Side-chain swaps in a minibinder against an IrrE-like protein

The target is an IrrE N-terminal-like domain-containing protein from Peptococcaceae, and the sequence used here may be a single domain of it. The site is a set of strands bearing isoleucine and phenylalanine side chains, interspersed with polar residues and bordered by loops.

Target sequence: MNIAIKKALAVLENYGLLSCVLTFRQIQSILDSENIIFNNFSFNGRLKERYISTGDGISIITINGDAETQDAKHLTAHALGHHFLHKGNYAYIDNIVLDKHENQAEDFAAILLVPPLALSKSKPSTTIELTELFEIPLHLAERRLKIFEMHGL

Starting design, a helical minibinder of 92 residues: MKKKKEEEVKKELEELLEKFEEKMKKAIESVVKNSKNPKKRRKQLKRNIKAFIDQGSFFIKMGFDEDQVEEVYDIYLVAIARVVKAVAKKNQ

A model of the two together, with the target as the first chain:
């Protein structure tokens, strides 16, 4: 089980969210507790999100301001992956994941937004049903089910 | 004349950064100097940083073409993070 999955589970456990379909209010509570300044900005579509840690325990996340709920949850959870795993300075451009750190952030997001106990309770029959139940994009739902197949989570 | 227009945009961005970075540095230094409680200081830092992000976002949207705002916003956000990091390091 990779470090991104382990970290997402630890975060879910720390916040008491292992059995929850996370709402954006619950995600905002994590952001506040982590001293993350959250912003929306209407990009022209190439830059989807920006995560930047500062030197005083404060971090900044900006996501594309026109994102629908499922995309906003995905982008924010992806940035939280960088926050908990990497810190530093990350830009998410398009939905193509090309390097190790971006793959880790996507694994983190998949577990955070589809916690194991919530998944086991809902028992979705299809990937589409998973997207509807958890309000996430299809590609993240596909990634989440692969994690379940590989690790039983 | 694309090249000439690009140089004008770069100059305008540099002027924006110079103006806001100095104001932000002073505001952040004031918070660090005047607040000894770590929790209160962090709350005040967050408020100041958010205000500078919001102010910069407004000026960027009003002052730059739609095809430029993404890059300008990104550069501005990185500059903010750099200023905060520099002030925090100075006052460890």
């Amino acid at each position: 089980m990779n470090i991104a999955i382990k970290k997402a589970l630890a975060v879910l456990e720390n916040y008491g969210l292992l059995s929850c379909v996370l709402t954006f209010r619950q995600i905002q509570s994590i952001l506040d507790s982590e001293n993350i300044i959250f912003n929306n900005f209407s990009f022209n579509g190439r830059l989807k999100e920006r995560y930047i840690s500062t030197g005083d325990g404060i971090s900044i996340i900006t996501i594309n301001g026109d994102a629908e709920t499922q995309d906003a949850k995905h982008l924010t959870a992806h940035a939280l992956g960088h926050h908990f795993l990497h810190k530093g300075n990350y830009a998410y451009i398009d939905n193509i994941v090309l390097d190790k750190h971006e793959n880790q952030a996507e694994d983190f997001a998949a577990i955070l937004l589809v916690p194991p106990l919530a998944l086991s309770k809902s028992k979705p029959s299809t990937t589409i049903e998973l997207t509807e139940l958890f309000e996430i994009p299809l590609h993240l739902a596909e990634r989440r089910l692969k994690i379940f197949e590989m690790h039983g989570l | 004349m694309k090249k000439k227009k690009e140089e004008e945009v770069k100059k305008e961005l540099e002027e924006l950064l110079e103006k806001f970075e100095e104001k932000m540095k002073k505001a952040i230094e004031s918070v660090v100097k005047n607040s000894k409680n770590p929790k209160k200081r962090r709350k005040q830092l967050k408020r100041n940083i958010k205000a500078f992000i919001d102010q910069g976002s407004f000026f960027i949207k009003m002052g730059f073409d739609e095809d430029q705002v993404e890059e300008v916003y990104d550069i501005y956000l990185v500059a903010i993070a750099r200023v905060v990091k520099a002030v925090a390091k100075k006052n460890q």

All structures and binding effects described here are computed predictions, and none is a measurement.

In the starting model, binder helix 2 runs past target Asn35, Ile37, Ile58, Asn39, Ile60 and Phe41. Helix 3 reaches from target Phe41, Phe43 and Leu47 across Arg50 and Ile52 to Asp56. Each candidate is made from the baseline, the best design so far, and compared with it.

The first candidate, Lys61Thr, is computed to be neutral, and the baseline stands. The binder's lysine on helix 2 rests against target Phe41, whereas the shorter threonine only grazes the ring. That packing appears to contribute little.

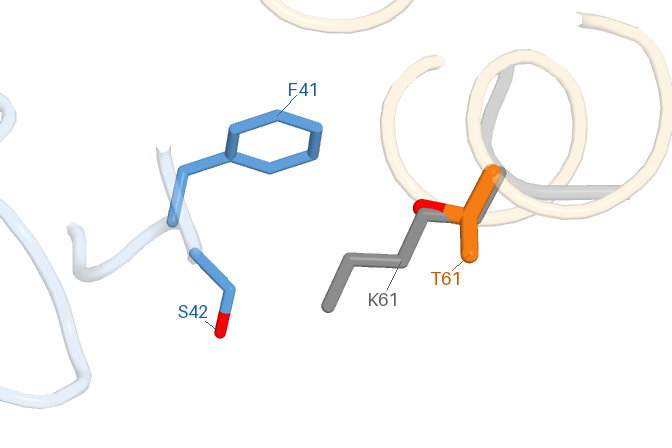
Lys61Thr, with the old side chain in gray, the new one in orange and target Phe41 and Ser42 in blue. Dashes in these pictures mark polar contacts in a single prediction; the discussion ignores those that don't recur across predictions.

Asp74Trp on helix 3 also makes no appreciable difference in the prediction and is not kept. The aspartate forms a salt bridge with target Arg50, while tryptophan lies against that arginine without the charge pairing. Either the bridge is dispensable or the ring makes up for it.

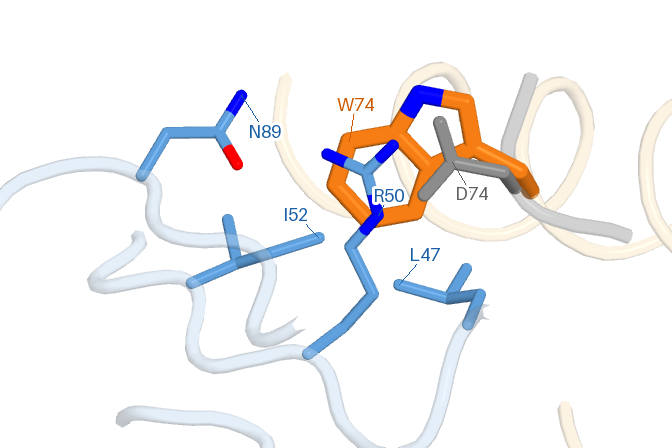
Asp74Trp beside target Leu47, Arg50, Ile52 and Asn89.

Lys46Met on helix 2 is computed to be favorable and enters the baseline. Methionine keeps the lysine's contacts with target Asn35, Ile37 and Ile58 and adds Ile36. A flexible, uncharged side chain probably suits this isoleucine-rich patch better than one with a charged tip.

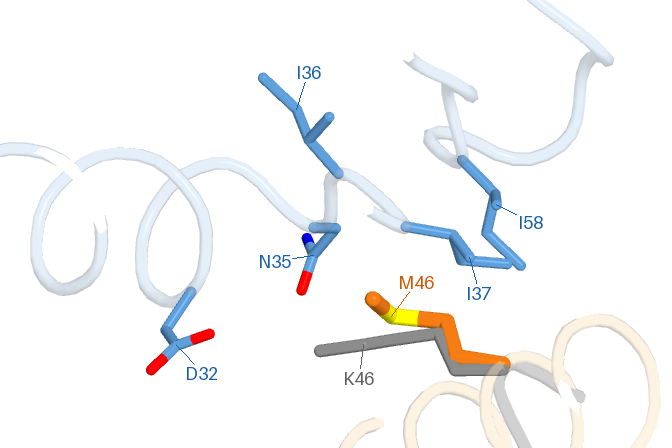
Lys46Met among target Asn35, Ile36, Ile37 and Ile58.

With Glu22Lys, the computed effect is neutral, so glutamate stays. Neither side chain at this helix 1 position makes lasting contact with the target, which is consistent with the indifference to charge.

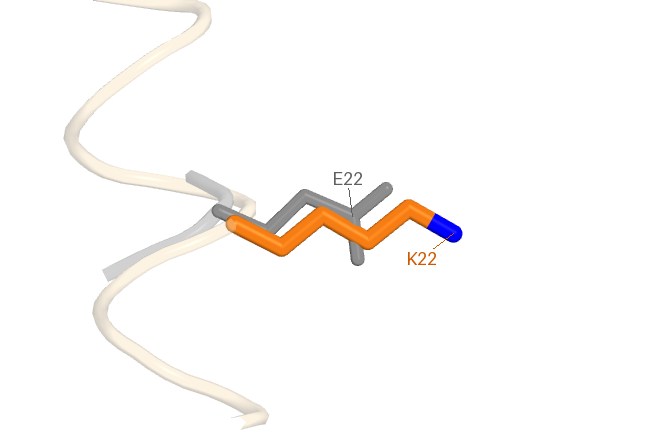
Glu22Lys, with no target residue near enough to draw.

Lys50Ala is computed to be unfavorable and is dropped. From helix 2, the lysine lies along target Ile37 and hydrogen-bonds to Asn39 and the backbone of Phe38. Alanine makes neither bond and scarcely reaches Ile37. Target Asn39 gains a bond from binder Tyr73 but loses contact with binder Ile53. The lysine's reach and polar tip seem useful along this strand.

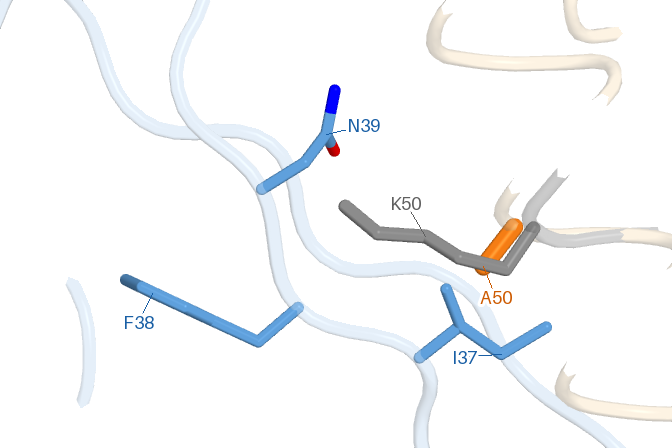
Lys50Ala next to target Ile37, Phe38 and Asn39.

Together, Ile53Leu, Glu70Arg and Tyr73Trp are computed to be strongly unfavorable, and none is kept. Leucine retains the contacts with target Asn39 and Ile60. On helix 3, arginine still meets target Leu47 and reaches Ile93, but gives up the glutamate's contact with Phe43 and its bond to the Gly45 backbone. Tryptophan leaves target Phe41 and Phe43 for Arg50, and touches Thr62 without the tyrosine's hydrogen bond. Binder Lys50 also loses its bond to target Asn39, though new bonds form elsewhere. Disruption around the phenylalanines is a plausible cause, but the swaps are not separated.

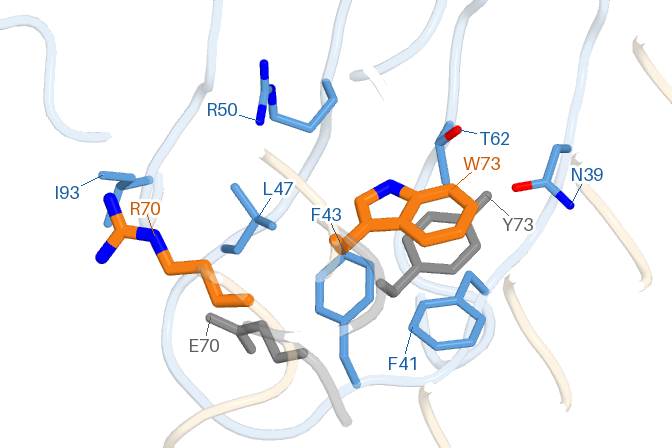
Tyr73Trp and Glu70Arg with target Phe41, Phe43, Leu47, Arg50, Thr62 and Ile93.

Asp67Gln is computed to be neutral and leaves the baseline as it is. The helix 3 aspartate only brushes target Asn44, and glutamine finds no stable partner, so there seems little to lose here.

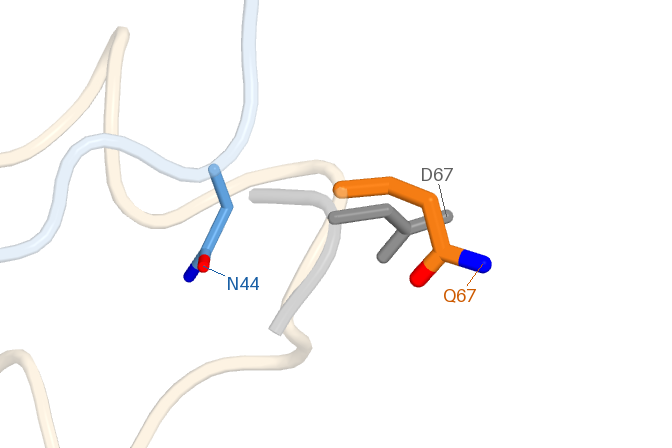
Asp67Gln near target Asn44.

The next candidate, Leu77Ala, is computed to be highly unfavorable and is discarded. Leucine extends from helix 3 onto target Ile52 and Ile60. With alanine, the binder can no longer be placed reliably, so its new contacts are unknown. The likely cost is the removal of nonpolar bulk from the middle of the interface.

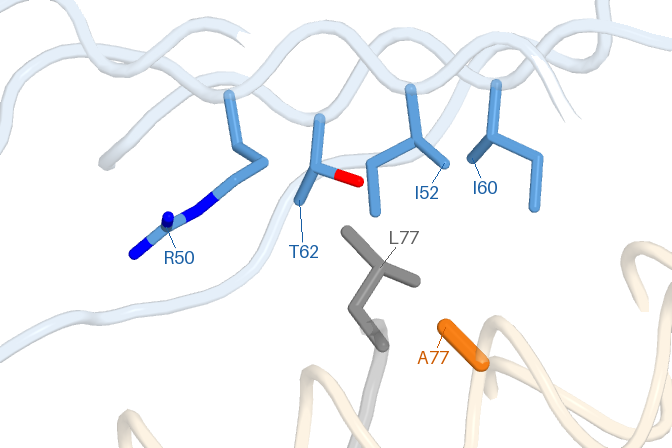
Leu77Ala facing target Arg50, Ile52, Ile60 and Thr62.

Combining Ile53Ser, Asp67Pro and Val84Ala is computed to be strongly unfavorable, and the baseline holds. Beforehand, binder Ile53 meets target Asn39 and Ile60, binder Val84 meets target Thr54, and binder Asp67 skims target Asn44. Afterward there is no dependable bound arrangement. Serine and alanine remove nonpolar surface and proline may distort helix 3, so any of them could contribute.

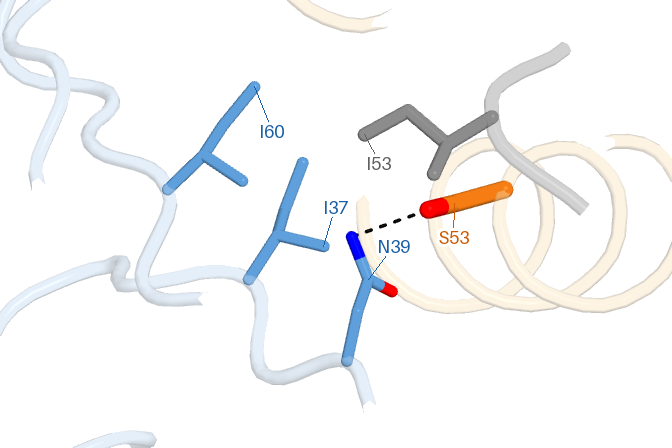
Ile53Ser with target Ile37, Asn39 and Ile60.

Glu70Ile, Val84Ala and Lys85Ala, all on helix 3, are computed to be very unfavorable as a group and are set aside. Isoleucine still touches target Phe43 and Leu47, but its side chain cannot hydrogen-bond to the Gly45 backbone. Farther along, binder positions 81 and 84 lose their packing against target Thr54, and position 85 trades a glancing contact with Thr54 for one with Asp56. The helix may be loosened at both ends.

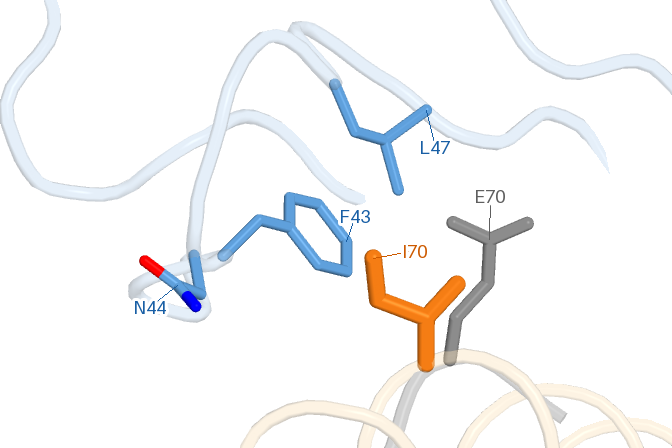
Glu70Ile near target Phe43, Asn44 and Leu47, with the old binder laid onto the new pose.

A candidate carrying Met46Arg, Tyr73Leu and Asp74Leu is computed to be unfavorable by a wide margin and is rejected. Arginine hydrogen-bonds to target Asn35 but loses the methionine's contacts with Ile36 and Ile58, and binder Arg42 and Ile49 also come off Ile58. Binder Leu73 keeps target Phe41 and Phe43 but loses Thr62, while binder Leu74 touches target Leu47 and Arg50 without a salt bridge. Poorer coverage of the isoleucines and the missing Thr62 bond are both possible causes.

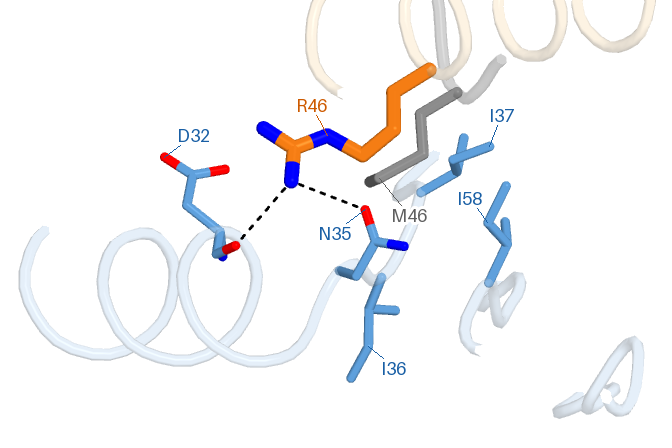
Met46Arg among target Asn35, Ile36, Ile37 and Ile58.

For Ile60Leu, Val69Arg and Ala88Arg, the joint effect is computed to be strongly unfavorable, and the baseline is unchanged. Binder position 60 stays at the fringe of target Phe41, and binder Arg69 meets that ring as valine did. Binder Arg88 keeps target Asp56 and adds a bond to the Gly55 backbone. Other bonds appear too, but binder Glu70 loses its bond to target Gly45, and binder Tyr73 leaves target Phe43. A long, charged residue at 69 may unsettle its neighbors, though it is not tested alone.

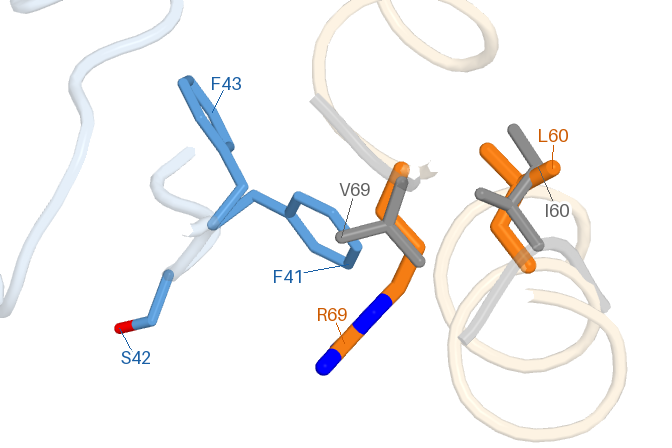
Val69Arg and Ile60Leu beside target Phe41, Ser42 and Phe43.

Lys43Leu, Ile53Leu and Glu66Gln are computed to be neutral together and are not carried forward. Binder position 43 has no lasting target contact either way. Binder Leu53 keeps target Ile60 but not Asn39, and binder Gln66 rests against target Asn44 in place of a bond from its own backbone. Leucine thus looks tolerable at 53, which points toward Glu70Arg or Tyr73Trp in the earlier candidate that shared it.

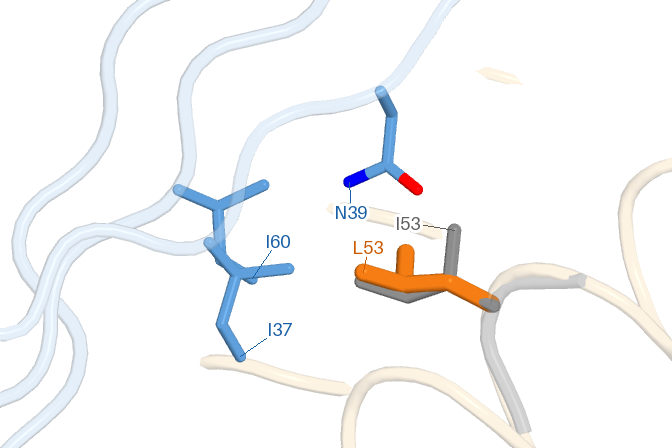
Ile53Leu with target Ile37, Asn39 and Ile60.

On helix 2, Ile49Tyr is computed to be highly unfavorable and is dropped. Isoleucine sits against target Ile37 and Ile58, whereas the tyrosine variant yields no trustworthy placement. Its larger, hydroxyl-tipped ring probably does not fit this nonpolar space.

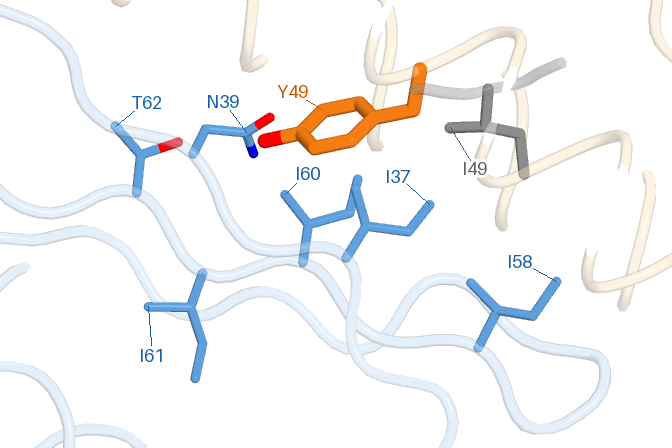
Ile49Tyr laid onto the earlier design's pose, near target Ile37, Asn39, Ile58 and Ile60.

The combination of Asp67Glu, Asp74Gly and Ala88Val on helix 3 is computed to be favorable, and all three join Met46 in the baseline. Binder Glu67 loses a faint contact with target Asn44. Glycine gives up the salt bridge and hardly meets target Arg50, and valine sits against target Asp56 as alanine did. Binder Leu45, Glu66 and Val84 gain contacts with target Asp56, Asn44 and Gly55, respectively. Closer seating against the loops may explain the gain, but no single swap can be credited.

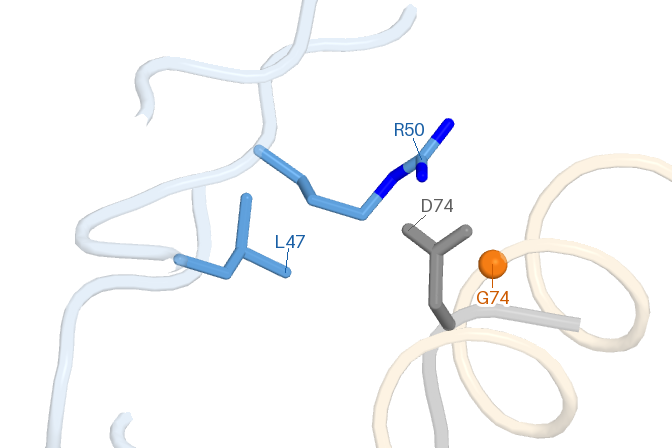
Asp74Gly beside target Leu47 and Arg50.

Arg41Asn, Arg42Ser and Lys50Glu on helix 2 are computed to be strongly unfavorable and are not retained. In the baseline, binder Arg41 grazes target Asp56, and binder Arg42 bonds to that residue's backbone while lying against target Asn35 and Ile58. Binder Lys50 bonds to target Phe38 and Asn39. The variant has no reliable pose to inspect. Losing these long, positive hydrogen-bond donors is a reasonable explanation, in line with Lys50Ala.

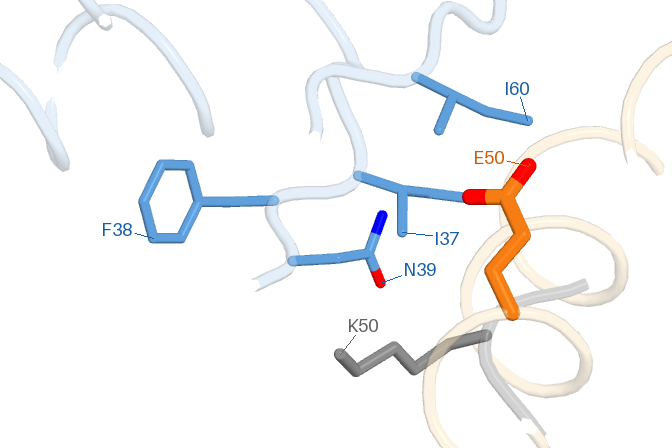
Lys50Glu laid onto the earlier design's pose, near target Ile37, Phe38, Asn39 and Ile60.

Tyr73Phe is computed to be unfavorable, so tyrosine stays. Phenylalanine preserves the ring's contacts with target Phe41, Phe43 and Thr62 but lacks the hydroxyl that bonds to Thr62. Binder Lys50 also loses its bonds to target Phe38 and Asn39, and binder Ile53 parts from Asn39. The hydroxyl may help position the wider interface as well as supplying its own bond.

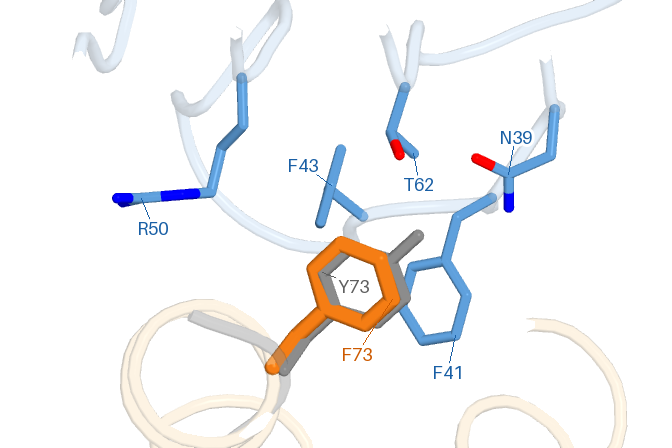
Tyr73Phe among target Asn39, Phe41, Phe43 and Thr62.

The best design overall carries Lys46Met, Asp67Glu, Asp74Gly and Ala88Val, and is computed to be far more favorable than the start, with a confidently predicted interface.

Final sequence: MKKKKEEEVKKELEELLEKFEEKMKKAIESVVKNSKNPKKRRKQLMRNIKAFIDQGSFFIKMGFDEEQVEEVYGIYLVAIARVVKAVVKKNQ

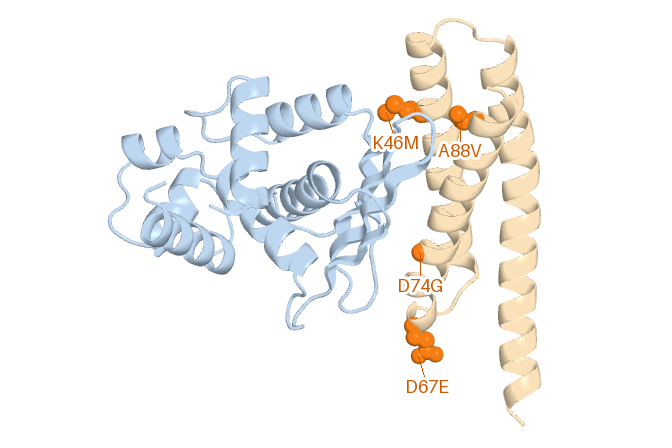
The final complex, with the target in pale blue, the binder in pale orange and side chains that differ from the start as orange spheres.

For this target, the predictions favor well-fitted nonpolar side chains over the strand isoleucines. Binder Met46 and Ile49 cover target Ile37 and Ile58, binder Leu77 covers target Ile52 and Ile60, and isoleucine or perhaps leucine serves at binder position 53. They also favor hydrogen bonds around that core: binder Lys50 to target Asn39 and the Phe38 backbone, and binder Tyr73 to target Thr62, with its ring against Phe41 and Phe43. Binder Arg42 and Glu70, which bond to the target's loop backbones, and valines at 84 and 88 look worth keeping, though that evidence comes only from combined swaps.

The models allow more freedom at binder positions 22, 61, 67 and 74, and do not require the salt bridge to target Arg50. They argue against cutting back Leu77 or Lys50, putting a bulky ring at 49, or removing the Tyr73 hydroxyl. Less directly, they also disfavor charged or small polar side chains at the nonpolar positions 46, 53 and 69.